# Antibody replacements at an amidophosphoribosyltransferase interface

The starting design was an antibody Fv set against several strands and loops of an amidophosphoribosyltransferase from Rhodobacterales. All structures and binding effects described here were computed, not measured.

Target: MSATNPTTAQAATQTYQAPLRPMSLIGIFKGGDADRILMRNRGGDIVALVEGEPNDGLTLTEAGEGWAMVMEGATIHRLVIG

Starting design: VH: QVQLQQPGTDLVKPGASVKLSCKASGYIFTFRIMHWVKQRPGQGLEWIGNIDPMDDKINQNEKFKNKATLTVDKSSSTAYMHLSSLTSEDSAVYYCAIYIAGIPYWGQGTTLTVSS VL: DIVMTQSQKFMSTSVGDRVSVTCKASQNVGKKVAWYQQKPGQSPKALIYSASNRLSGVPDRFTGSGSGTDFTLTISDVQSEDLTEYFCEQTYNDRLTFGGGTKLEIK

The two are predicted to dock like this:
């Protein structure tokens, strides 16, 4: 949650904005049959990818324990958690 | 052409330290984790650990946690493994390796001899 | 860690035979297994990746199969240069583990 609650706005400090990084990796779920990830897309929305299954113009092609390779059109993205 | 270039040999005395190098070319260095593997004469392959050049994250076999230190120099696309407190048990061939879409690429290995 | 077991340390065979080298993973690794050949004094040479895909330049007499926990490297029409050592490896996670090796010897 990146926005302050209106009822606390008078005392609030600056809101942390780290979650607004498009094309960022949120989580990796290693499975025996297929890997999955959660990531933010180019628009900042959270999408789930299953290895080899296109979704939202993105395809998870490889995943490790803290990194993922995601194809977007002709572009290959290497994403690390953080 | 993916290449991992390692020096062929190194000779060191017991108790010393050595820094082994692996110079990478033919791919985007920060896109692939660099692994290190040990093979003693006549024995199998042991995974030592790896380093992700993108964020310097290290995973290591517990057996080697106090023996090997892994670093990278992104500007020269070179990975390093520092081995400390050398004994005859450290005499082995040391390989670096990467994987691209499941395809393994290995260096030719550095033969380390710790003379007693 | 994922244990890769090659239960046969030595196998006897003859030129022209068909031989199968087996490898068992301690958990489901999908198809994330590679096979290597290693001749004395040489570095490992990759033969198979992703359980069944032959690397370029590897003769078609080498065939990989399996998924999950049980994997096989089959050599049809064994040649004299094939009488050497073979290792499996899981590449499922970044903590690589290798089988102990299987040495093919002349019968």

Numbering is sequential along each chain, and binder residues are labeled heavy or light. The heavy loops lay across the strands bearing target Glu62, Trp67, Met69, Arg78 and Val80, while the light loops met target Lys30 to Gly32, Asp35, Glu51, Glu65 and Trp67. Each variant was made from and compared with the reference, the best design so far.

## Heavy aspartate 52 to leucine and light asparagine 93 to threonine

Heavy Asp52, in CDR-H2, formed a salt bridge with target Arg78, and light Asn93, in CDR-L3, rested against target Glu65. Replacing both was computed to be strongly unfavorable, with no reliable placement of the antibody. Losing the charge pair was a plausible cause, though the replacements were not separated.

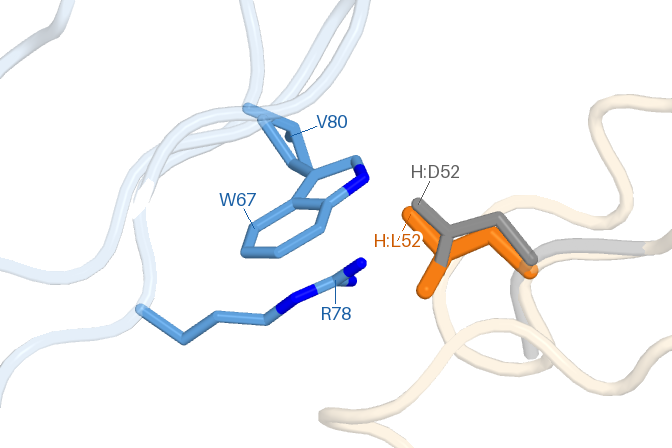
Heavy aspartate 52 to leucine, overlaid on the earlier pose near target Trp67, Arg78 and Val80, with the old side chain gray, the new orange and target residues blue. Here and below, any dashes link polar atoms that lie close in one sampled model; a bond that most other predictions lack is treated as absent in the text.

## Heavy arginine 32 to tyrosine

In CDR-H1, heavy Arg32 paired with the charge of target Glu62. Its replacement was computed to be roughly neutral, and the reference stood. The tyrosine lay against target Met69, and heavy Phe31 reached target Ile76, perhaps offsetting the loss of the salt bridge and of backbone hydrogen bonds elsewhere.

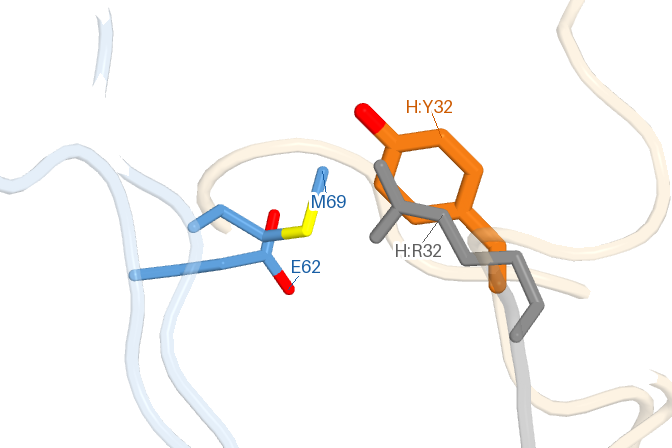
Heavy arginine 32 to tyrosine, with target Glu62 and Met69.

## Heavy isoleucine 33 to threonine

Heavy Ile33 sat against the ring of target Trp67. The variant was computed to be highly unfavorable, and its pose was uncertain. Threonine, smaller and more polar, probably covered the indole poorly.

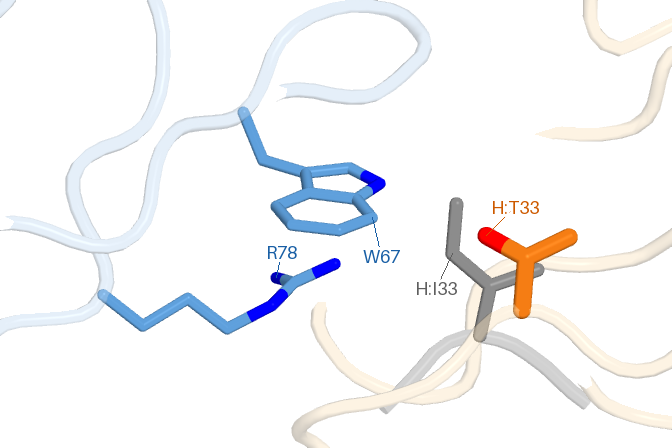
Heavy isoleucine 33 to threonine, with target Trp67 and Arg78.

## Heavy lysine 57 to glutamate

Heavy Lys57, in CDR-H2, only grazed target Glu65. Reversing its charge was computed to make little difference and was not kept. The glutamate found no consistent partner, suggesting a peripheral position.

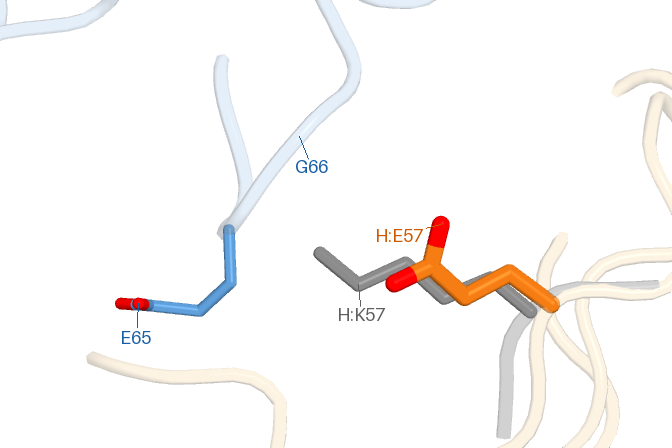
Heavy lysine 57 to glutamate, with target Glu65 and Gly66.

## Light glycine 30 to asparagine and tyrosine 92 to asparagine

Light Gly30, in CDR-L1, shared a backbone hydrogen bond with target Gly32. Light Tyr92 covered target Lys30 and Gly31, its backbone bonding to the lysine. Together the replacements were computed to be very unfavorable, leaving no dependable pose. Either crowding at the glycine or loss of the ring could have been responsible.

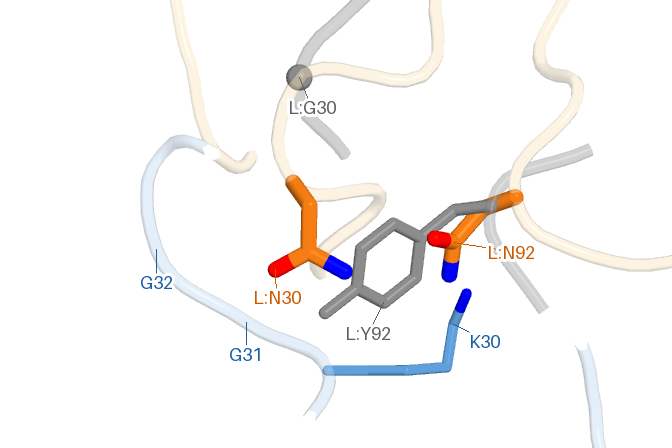
Light glycine 30 and tyrosine 92 to asparagine, with target Lys30, Gly31 and Gly32.

## Heavy alanine 101 to methionine

Heavy Ala101, in CDR-H3, hydrogen-bonded to target Glu62 through its backbone. This replacement was computed to be favorable and entered the reference. Methionine kept the bond and also lay against the glutamate, its flexible side chain probably burying surface beyond alanine's reach.

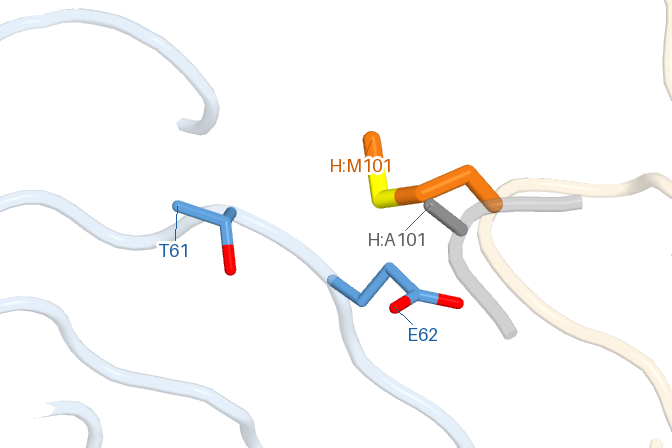
Heavy alanine 101 to methionine, with target Thr61 and Glu62.

## Light lysine 31 to alanine and lysine 32 to valine

Light Lys31 had no lasting target contact, whereas light Lys32 formed a salt bridge with target Asp35, close to the like charge of target Lys30. The variant was computed to be strongly unfavorable and could not be placed reliably. Removing positive charge beside an acidic patch may explain this, but neither lysine was tested alone.

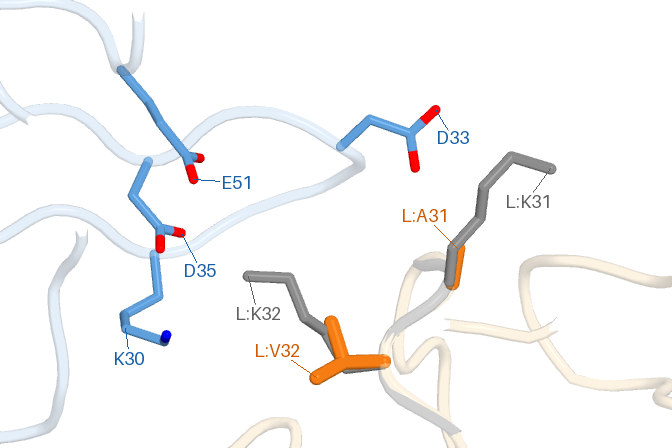
Light lysine 31 to alanine and lysine 32 to valine, overlaid on the earlier pose near target Lys30, Asp33, Asp35 and Glu51.

## Heavy phenylalanine 31 to threonine

Heavy Phe31 leaned against target Met69 and Arg78, with a backbone hydrogen bond to the arginine. Threonine was computed to be unfavorable here. The bond survived but the packing disappeared, suggesting that the ring itself mattered.

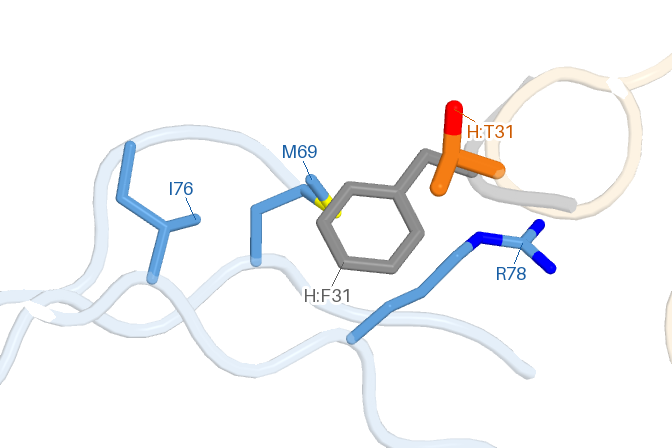
Heavy phenylalanine 31 to threonine, with target Met69, Ile76 and Arg78.

## Light aspartate 94 to lysine

Light Asp94, in CDR-L3, hydrogen-bonded to target Trp67 and the backbone of target Glu65. The charge reversal was computed to be severely unfavorable, with no trustworthy pose. Although lysine might complement the glutamate's charge, its side chain cannot accept hydrogen bonds as aspartate's does.

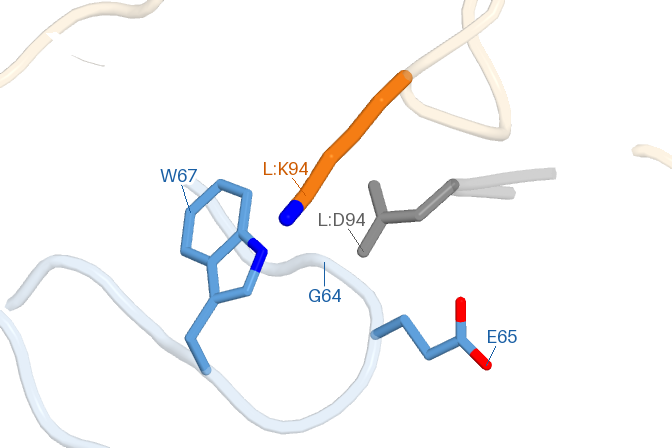
Light aspartate 94 to lysine, with target Gly64, Glu65 and Trp67.

## Heavy arginine 32 to phenylalanine and aspartate 52 to glutamine

Heavy Arg32 and Asp52 formed salt bridges with target Glu62 and Arg78, respectively. Their joint replacement was computed to be highly unfavorable, and the docking was uncertain. Since heavy position 32 had tolerated tyrosine, the lost aspartate was the likelier cause.

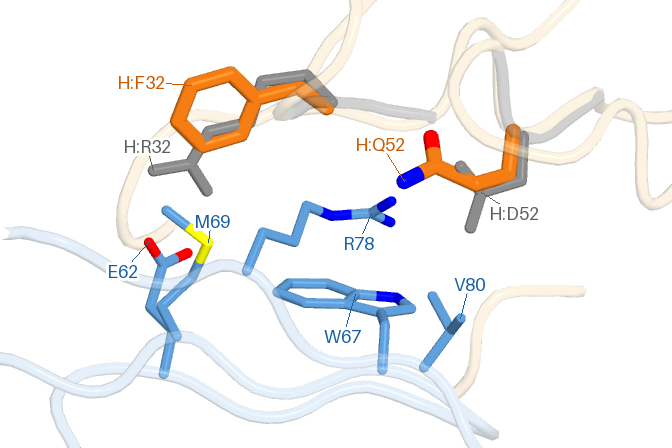
Heavy arginine 32 to phenylalanine and aspartate 52 to glutamine, overlaid on the earlier pose near target Glu62, Trp67, Met69, Arg78 and Val80.

## Heavy methionine 54 to tyrosine

Heavy Met54 nestled against target Arg78 and Val80. The replacement was computed to be unfavorable. Tyrosine touched the same residues, but hydrogen bonds were lost from heavy Phe31 to target Arg78 and from light Asp94 to target Trp67. The rigid ring may have shifted the antibody.

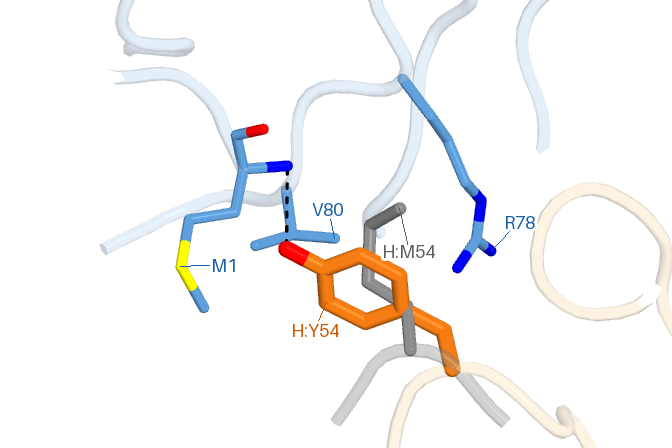
Heavy methionine 54 to tyrosine, with target Met1, Arg78 and Val80.

## Heavy glycine 102 to arginine and light aspartate 94 to asparagine

Heavy Gly102 brushed target Glu62, while light Asp94 bonded to target Glu65 and Trp67. This combination was computed to be very unfavorable and yielded no credible pose. Arginine may have crowded CDR-H3, or neutral asparagine may have been a weaker acceptor.

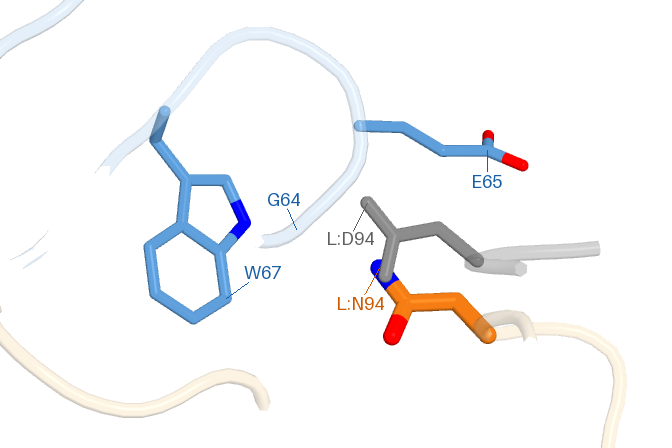
Light aspartate 94 to asparagine, with target Gly64, Glu65 and Trp67.

## Heavy phenylalanine 31 to tyrosine and asparagine 59 to glutamine

Heavy Phe31 contacted target Met69 and Arg78, and heavy Asn59, in CDR-H2, had no regular partner. The variant was computed to be favorable and became the reference. Tyrosine retained the ring's contacts, touched target Ile76 and hydrogen-bonded to its backbone. The longer glutamine bonded to target Glu65. Either could have helped, despite light Asp94 now lying near that glutamate's like charge.

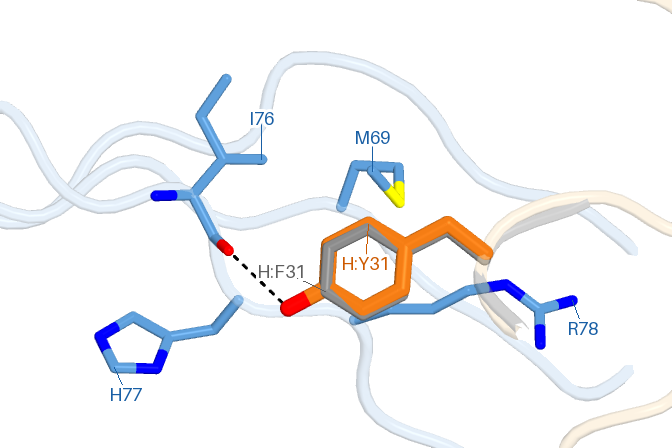
Heavy phenylalanine 31 to tyrosine, with the old binder overlaid on the new pose near target Met69, Ile76, His77 and Arg78.

## Heavy aspartate 52 to asparagine

Heavy Asp52 still paired with target Arg78. Its replacement was computed to be strongly unfavorable, leaving the pose unresolved. Asparagine preserves the size but removes the charge, so the salt bridge was probably important, consistent with the leucine and glutamine variants.

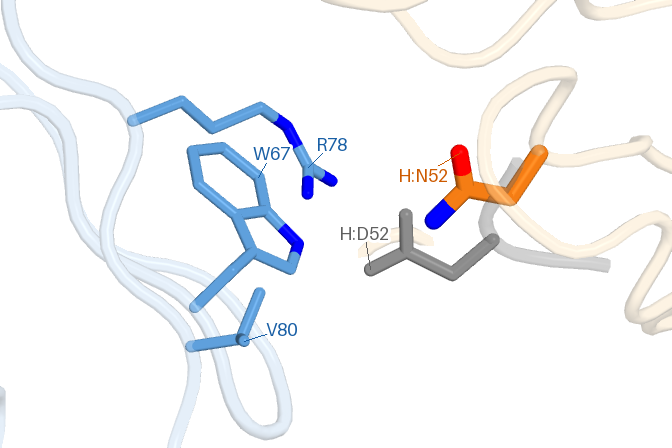
Heavy aspartate 52 to asparagine, with target Trp67, Arg78 and Val80.

## Light asparagine 93 to tyrosine

Light Asn93 lay against target Glu65. Tyrosine was computed to be favorable and was kept. It maintained that contact, while light Tyr92 gained hydrogen bonds to the backbone of target Gly31 and Gly32, and the backbone of light Asp94 bonded to target Glu65. Light Lys32 lost its bridge to target Asp35 but also moved clear of target Lys30. The ring may have helped by reseating CDR-L3.

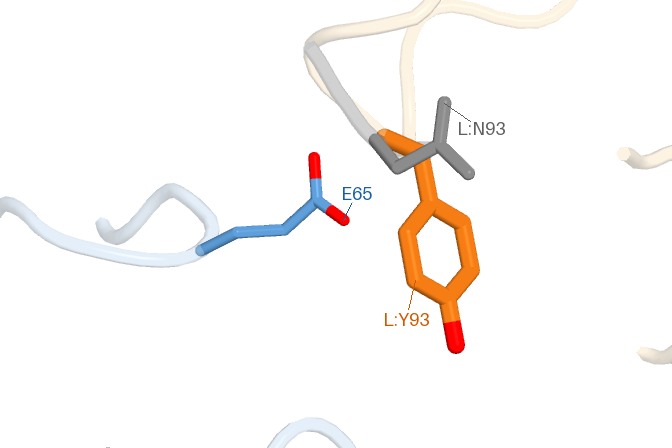
Light asparagine 93 to tyrosine, with target Glu65.

## The final design

The best design carried heavy Tyr31, Gln59 and Met101 with light Tyr93. It was computed to be far more favorable than the start, although confidence in its predicted interface was only moderate.

Final design: VH: QVQLQQPGTDLVKPGASVKLSCKASGYIFTYRIMHWVKQRPGQGLEWIGNIDPMDDKIQQNEKFKNKATLTVDKSSSTAYMHLSSLTSEDSAVYYCAIYIMGIPYWGQGTTLTVSS VL: DIVMTQSQKFMSTSVGDRVSVTCKASQNVGKKVAWYQQKPGQSPKALIYSASNRLSGVPDRFTGSGSGTDFTLTISDVQSEDLTEYFCEQTYYDRLTFGGGTKLEIK

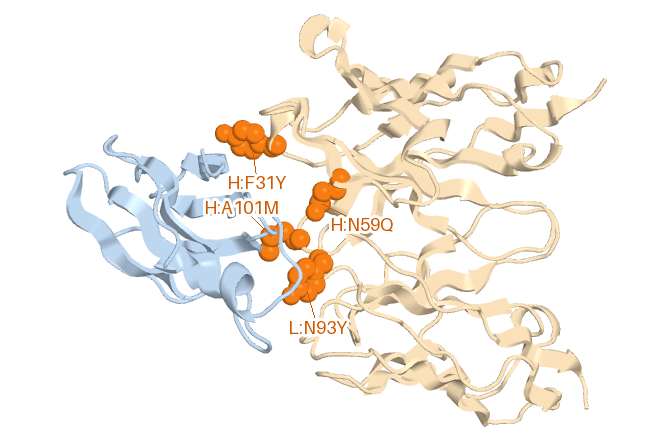
The final complex, with the target pale blue, the binder pale orange and side chains that differ from the start as orange spheres.

## What the target wants

On the heavy chain, the predictions favored aspartate at 52 opposite target Arg78, hydrophobic isoleucine at 33 against target Trp67, and an aromatic ring at 31 beside target Met69. Flexible methionines suited heavy 54, by target Val80, and heavy 101, by target Glu62. Heavy Tyr31 and Gln59, which added hydrogen bonds, were favored as a pair.

On the light chain, they favored tyrosine at 93 against target Glu65 and aspartate at 94 as an acceptor for target Trp67. Variants with paired replacements gave weaker support for keeping light Gly30 and Tyr92 along the target's glycine-containing loop, and light Lys32 near its acidic residues.

The predictions argued against neutralizing heavy 52, reversing the charge at light 94, shrinking heavy 31 or 33 to threonine, and placing tyrosine at heavy 54. Heavy 32 and 57 each tolerated the single replacement tried there.